Scientist: What surface does this minibinder cover on its target, the DinB-like domain-containing protein from a Saprospirales bacterium?

Colleague: A patch of helices, loops and a short stretch of strand. All structures and outcomes here come from computation, not measurement.

Scientist: The target sequence is: MLLPFEAIIVNRRIFLSMLENYSLEQLNFIPKGYSNNIFWNIAHSVASMQLLVYSLSNSNWRIPKEIVKGYRNGTRPDRLYTQEEVDAVKSILVSSAEQCEKDYNDGYFGDYKGFSTATGFDMNSIEDAINFNLYHEGLHMGYILAIKRFLADIV

The starting binder is: SELLRELSKAEDKEPDDRAAYYALVFYNYGRKHGMSPEQIKALIADTLSGEDRELTLEAIDSWLYFH

Predicted starting complex, target first:
Amino acid sequence: MLLPFEAIIVNRRIFLSMLENYSLEQLNFIPKGYSNNIFWNIAHSVASMQLLVYSLSNSNWRIPKEIVKGYRNGTRPDRLYTQEEVDAVKSILVSSAEQCEKDYNDGYFGDYKGFSTATGFDMNSIEDAINFNLYHEGLHMGYILAIKRFLADIV
Amino acid sequence: SELLRELSKAEDKEPDDRAAYYALVFYNYGRKHGMSPEQIKALIADTLSGEDRELTLEAIDSWLYFH
């Protein structure tokens, strides 16, 4: 079975382009009625791979702990993110996906602990987690595209 | 018990990694036994102590509210 690493890496490059092309104000913008911003959705996608693939396989995270803890589920923007925080995510956005592919091919991941979402996705293997990760990053791309509609007057 | 055996598998990990694994173990246990989020958090508080309790309670929302 071919795993979706190419699609995940393409998505990470799209996220990187967004971080490069949007201003810090645009990345921090939270539309009325929304709970987060473009930057959080991108950073959350990076943190979530570490949870879905590494934590569920009892494997150590490959990115700084502060990024995982700062953007995992249960977090939200509670202050303006700095350019330094954006740059930290930029620096590992593509490489963390490339490292995940390398770790899979190298047999780095331990025994997979099963996980089922409340919505009915069942993950019983590392392969299931990697496949779900693509879906999950796509979900957050969708949220980003919705937020993007509000940026017309934001520099 | 099964819970304690699963928890022991991560004893040698760094604290944050360990807490993320513990949160998963408690989440799966709670789902298996029909526990509410509050019951799962109470079980964490009753089973773990010190830094492990604090970090695991911080981590559990990632699994409880994963969409």

Is glutamate in place of both binder Asp16 and Asp61 harmful or helpful to the complex?

Colleague: Harmful, by prediction. Both replacements lengthen an acidic side chain. Neither design docks with confidence, so contacts offer no explanation. The start remains the current lead.

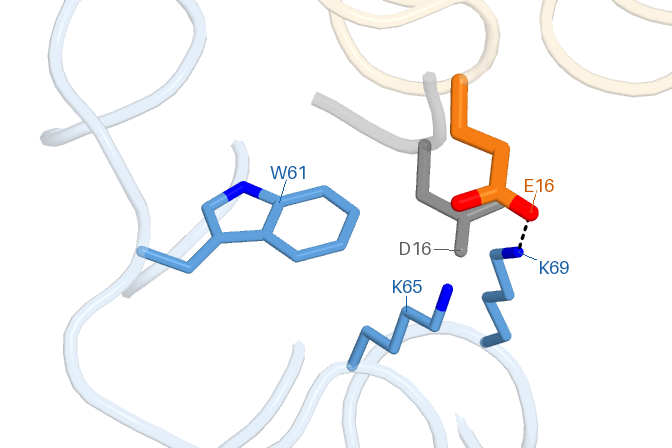
Glutamate in place of Asp16 near target Trp61, Lys65 and Lys69, with old side chains gray, new ones orange and target residues blue. In every panel, a dashed line is a polar contact in that particular model; the text counts only contacts that most of the models share.

Scientist: Is glutamate in place of Asp61, with alanine in place of Phe66, deleterious to binding?

Colleague: Yes, it is predicted to be. The pair is dropped. A large aromatic ring disappears, but the pose stays uncertain and neither replacement can be singled out.

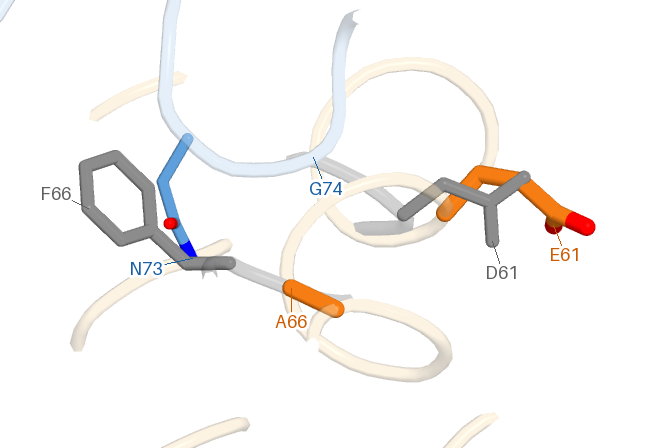
Alanine at 66 and glutamate at 61, overlaid on the old binder, with target Asn73 and Gly74.

Scientist: What happens with serine in place of Glu58, in the binder's fourth helix?

Colleague: Predicted binding stays about level, still without a reliable pose. Glu58 is retained.

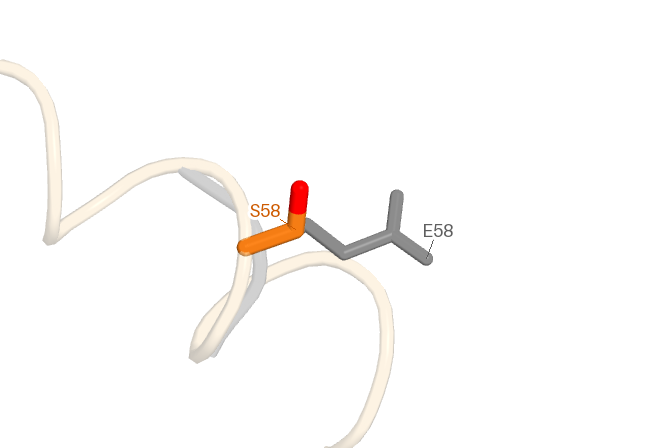
Serine in place of Glu58, overlaid on the old binder, with no target residue close enough to draw.

Scientist: Does serine in place of Asp17, in the second helix, weaken or strengthen the grip?

Colleague: It greatly strengthens the predicted grip. A confident pose appears, with Ser17 resting against target Asn60 and hydrogen bonding to the backbone of target Trp61. A small hydroxyl group may fit there more easily than aspartate's carboxylate. This becomes the current lead.

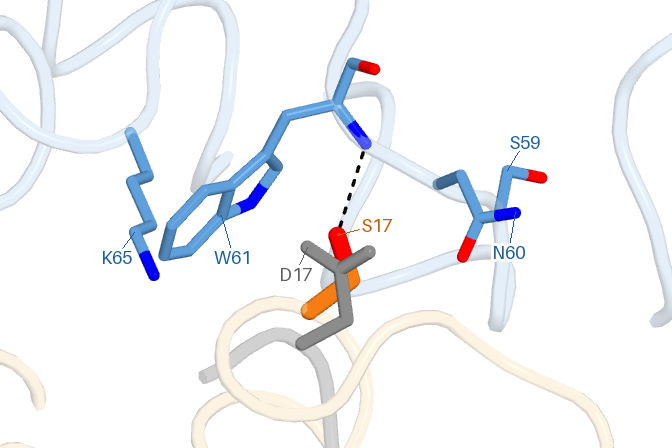
Serine in place of Asp17, with target Ser59, Asn60, Trp61 and Lys65.

Scientist: Is serine in place of Glu14, with asparagine in place of Ala20, harmful or helpful?

Colleague: Very harmful in the prediction, and the pose becomes uncertain. In the current lead, loop residue Glu14 lies against target Asn60 and makes a backbone hydrogen bond to it, while Ala20 meets target Trp61. Serine may offer too little surface, or asparagine too much bulk. Neither is kept.

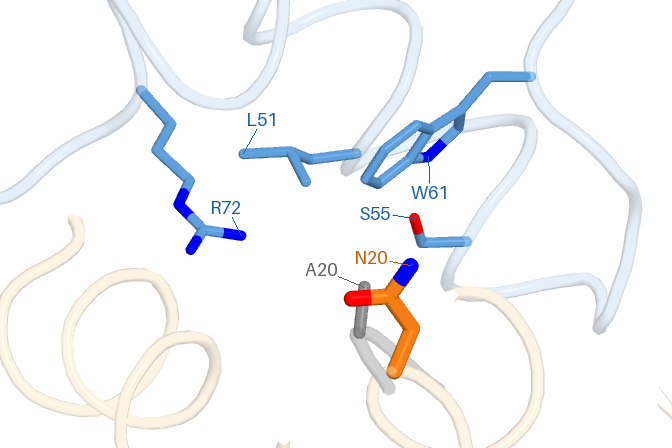
Asparagine in place of Ala20, with target Leu51, Ser55, Trp61 and Arg72.

Scientist: Is tyrosine in place of Trp63, in the fourth helix, deleterious?

Colleague: Yes, modelled binding declines. Trp63 covers target Leu51, Ser55, Leu56 and Phe115, and tyrosine no longer reaches Ser55. The broader indole ring probably fills this largely hydrophobic patch better, so it stays.

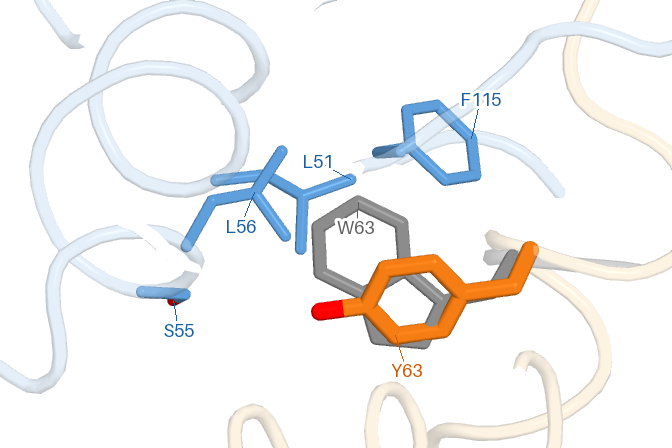
Tyrosine in place of Trp63, with target Leu51, Ser55, Leu56 and Phe115.

Scientist: What happens with asparagine in place of Glu14 and threonine in place of Ser17?

Colleague: Predicted binding deteriorates sharply, and the pair is discarded. No dependable pose remains to support the contacts with target Asn60 and Trp61. Threonine's extra methyl may crowd the site, but the shorter residue at 14 could equally be responsible.

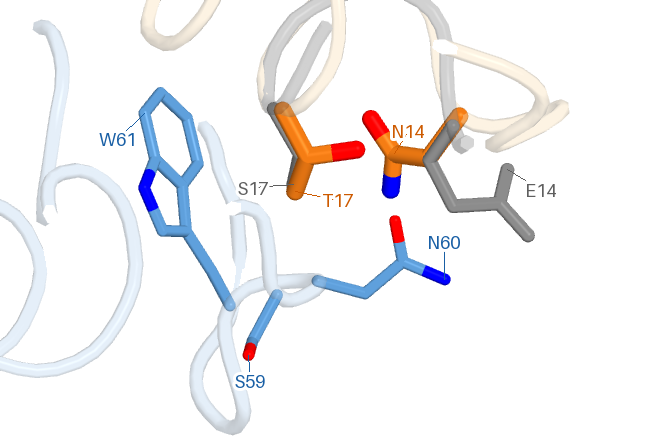
Threonine at 17 and asparagine at 14, laid onto the earlier pose, with target Ser59, Asn60 and Trp61.

Scientist: Does lysine in place of Tyr21, in the second helix, weaken or strengthen the grip?

Colleague: It weakens the computed grip. Tyr21 lies against target Asn58 and Lys113. Lysine instead touches target Leu56 and hydrogen bonds to Asn58, while binder Lys9 loses its backbone bond to Asn58 and binder Lys13 leaves Asn58 and Asn60. The ring may help seat its neighbours, and it is retained.

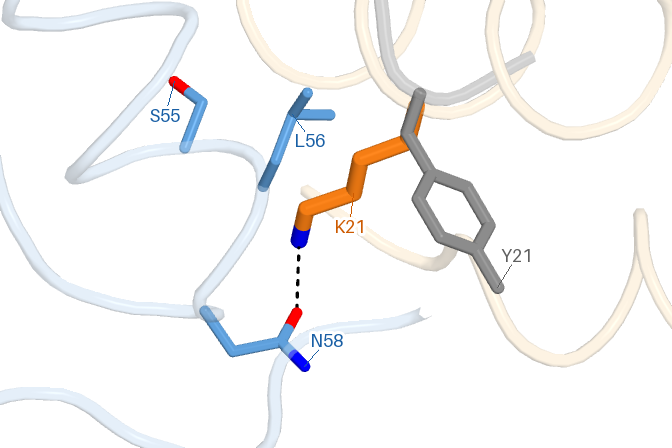
Lysine in place of Tyr21, overlaid on the old binder, with target Ser55, Leu56 and Asn58.

Scientist: Is valine in place of Lys9, with isoleucine in place of Leu55, harmful or helpful?

Colleague: Severely harmful, as modelled, with no trustworthy pose left. Lys9, in the first helix, has the backbone bond to target Asn58, whereas Leu55, in the fourth, only grazes target Lys69. Isoleucine's branching might disturb the binder's own packing, but the cause is unresolved. Both are dropped.

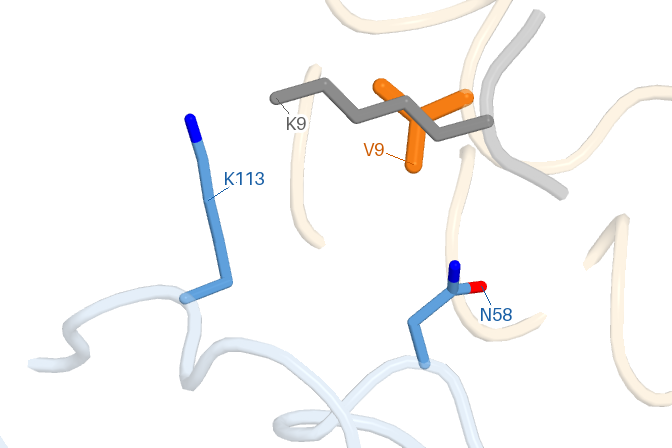
Valine in place of Lys9, with target Asn58 and Lys113.

Scientist: Is arginine in place of Lys9 deleterious?

Colleague: No, it is predicted to be about neutral. The positive charge and the backbone bond to target Asn58 both persist. The current lead is unchanged.

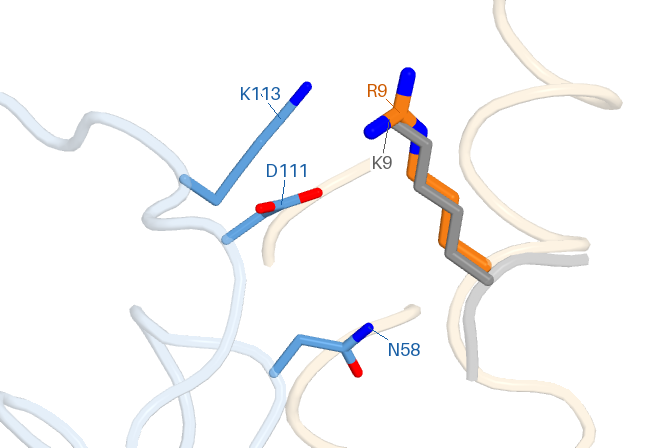
Arginine in place of Lys9, with target Asn58, Asp111 and Lys113.

Scientist: What happens with asparagine in place of Asp61?

Colleague: Expected binding holds roughly level. Either residue merely brushes target Asn73, so the charge seems to matter little. Asp61 stays.

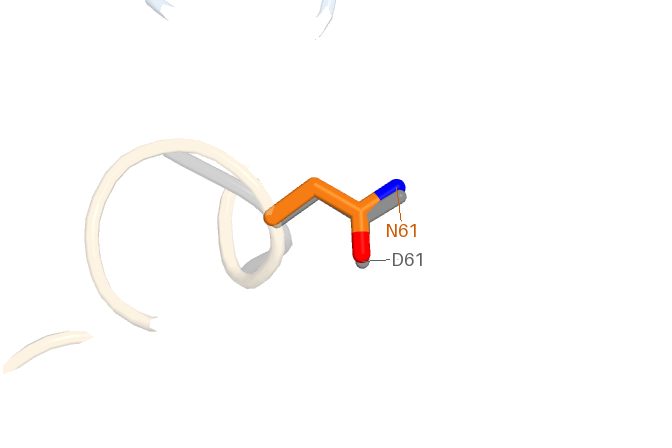
Asparagine in place of Asp61, with no target residue close enough to draw.

Scientist: Does threonine in place of Lys9, with lysine in place of Arg31, weaken or strengthen the grip?

Colleague: It strengthens it in the prediction. Thr9 keeps the backbone bond to target Asn58 and adds a hydrogen bond, as a hydroxyl beside an amide can. In the second helix, Arg31 bonds to the backbone of target Ser116, which Lys31 hardly reaches. Threonine may supply the gain, but it isn't tested alone. Both enter the current lead.

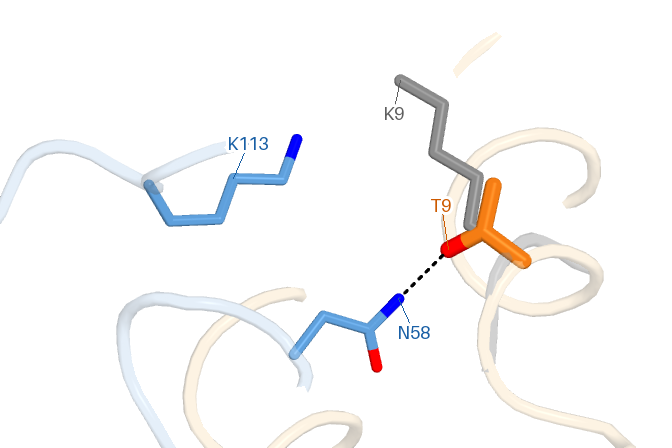
Threonine in place of Lys9, with target Asn58 and Lys113.

Scientist: Is aspartate in place of Tyr21, with arginine in place of Lys31, harmful or helpful?

Colleague: Predicted to be very harmful, and the docking turns uncertain. Arginine is compatible with earlier confident poses, so I suspect the loss of the ring against target Asn58 and Lys113, as with lysine at 21. Neither is kept.

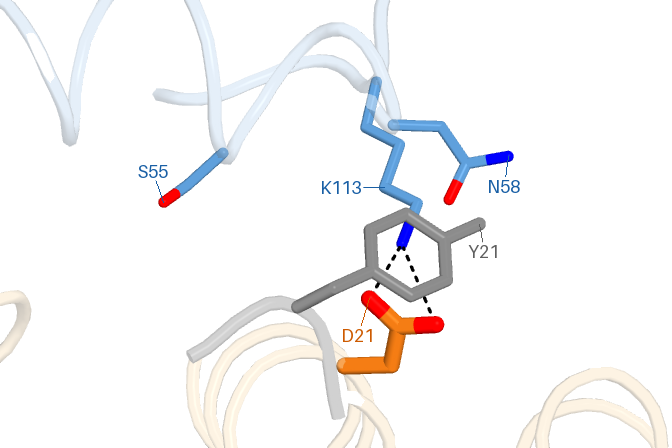
Aspartate in place of Tyr21, with target Ser55, Asn58 and Lys113.

Scientist: Is serine in place of Ala20, with isoleucine in place of His67, deleterious?

Colleague: No, it is computed to be advantageous. Ser20 preserves the contact with target Trp61 and adds a hydrogen bond to target Ser55. At the binder's tail, His67 only skims the surface, whereas Ile67 settles against target Thr119 with a backbone hydrogen bond. Binder Phe66 also reaches target Leu51, though binder Ser62 loses its bond to the backbone of target Asn73. Either replacement could account for the gain, and both join the current lead.

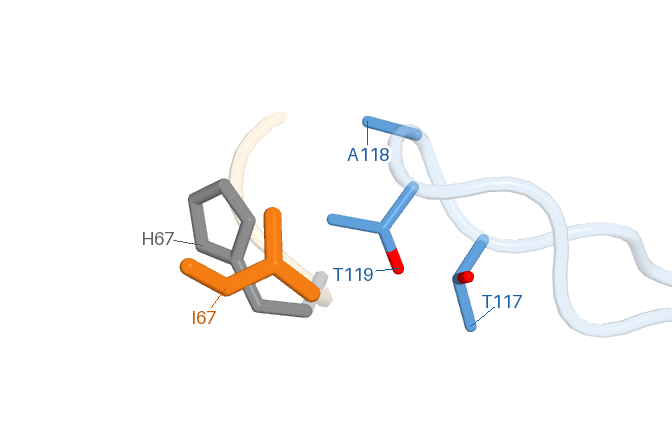
Isoleucine in place of His67, with target Thr117, Ala118 and Thr119.

Scientist: What happens with isoleucine in place of Glu14 and glutamate in place of Ser17?

Colleague: Modelled binding deteriorates greatly. Ile14 has no lasting hold on the target, and binder Phe66 shifts from target Asn73 to Ser48. Glu17 still meets target Asn60 and bonds to the Trp61 backbone. That points toward position 14 without proving it. The pair is dropped.

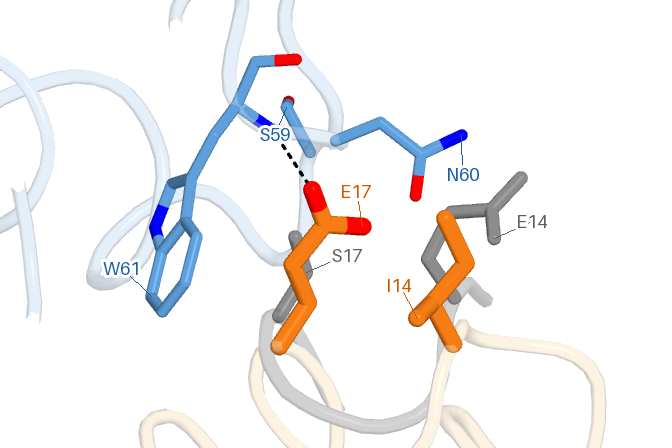
Glutamate at 17 and isoleucine at 14, with target Ser59, Asn60 and Trp61.

Scientist: Does tyrosine in place of Lys13 weaken or strengthen the grip?

Colleague: It weakens the predicted grip greatly. Lys13, in the loop, spans target Asn58 and Asn60, but tyrosine touches only Asn60. Binder Thr9 loses its added bond to Asn58 and Glu14 its packing against Asn60, although Phe66 gains target Ser48. The bulky ring probably unsettles this loop, so Lys13 stays.

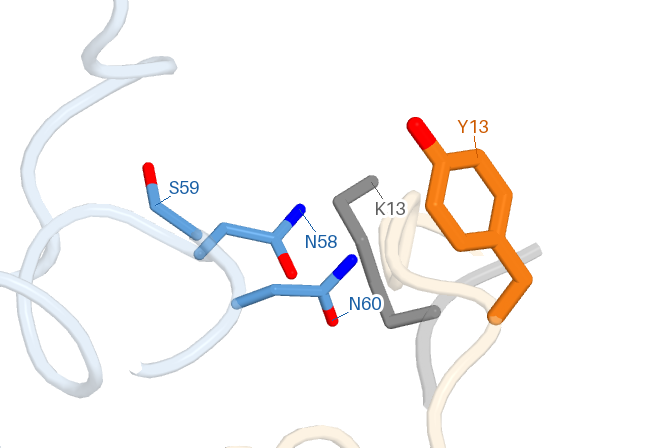
Tyrosine in place of Lys13, with target Asn58, Ser59 and Asn60.

Scientist: Which design is best overall?

Colleague: The one carrying Thr9, Ser17, Ser20, Lys31 and Ile67, with a confident interface and far better predicted binding than the start: SELLRELSTAEDKEPDSRASYYALVFYNYGKKHGMSPEQIKALIADTLSGEDRELTLEAIDSWLYFI

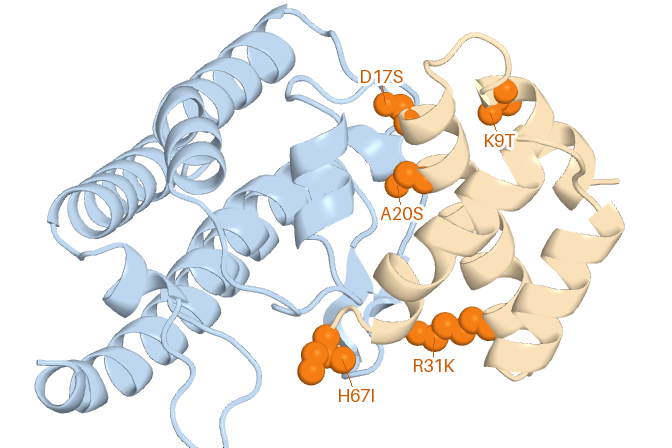
The final complex, with the target pale blue, the binder pale orange and side chains that differ from the start as orange spheres.

Scientist: So what does this target want from a binder?

Colleague: The predictions favor close polar contacts along target Asn58 to Trp61: serine at binder position 17 above all, flexible Lys13 and Glu14, and probably small hydroxyl residues at 9 and 20. They also favor large rings, with Tyr21 beside target Asn58 and Lys113, and Trp63 over target Leu51, Leu56 and Phe115.

Other modelled contacts are less well tested. Binder Phe66 nestles among target Leu51, Leu52, Phe115 and Phe132, Leu24 meets target Leu56 and Phe115, and Ile67 rests on target Thr119. Binder Glu6 forms a salt bridge with target Lys113, Asp16 with Lys65 and Lys69, and Glu58 with Lys69.

The predictions argue against aspartate at 17, tyrosine at 13, a charged residue at 21 and a smaller ring at 63. Replacing Glu14 also looks risky, although it is only ever changed alongside another residue.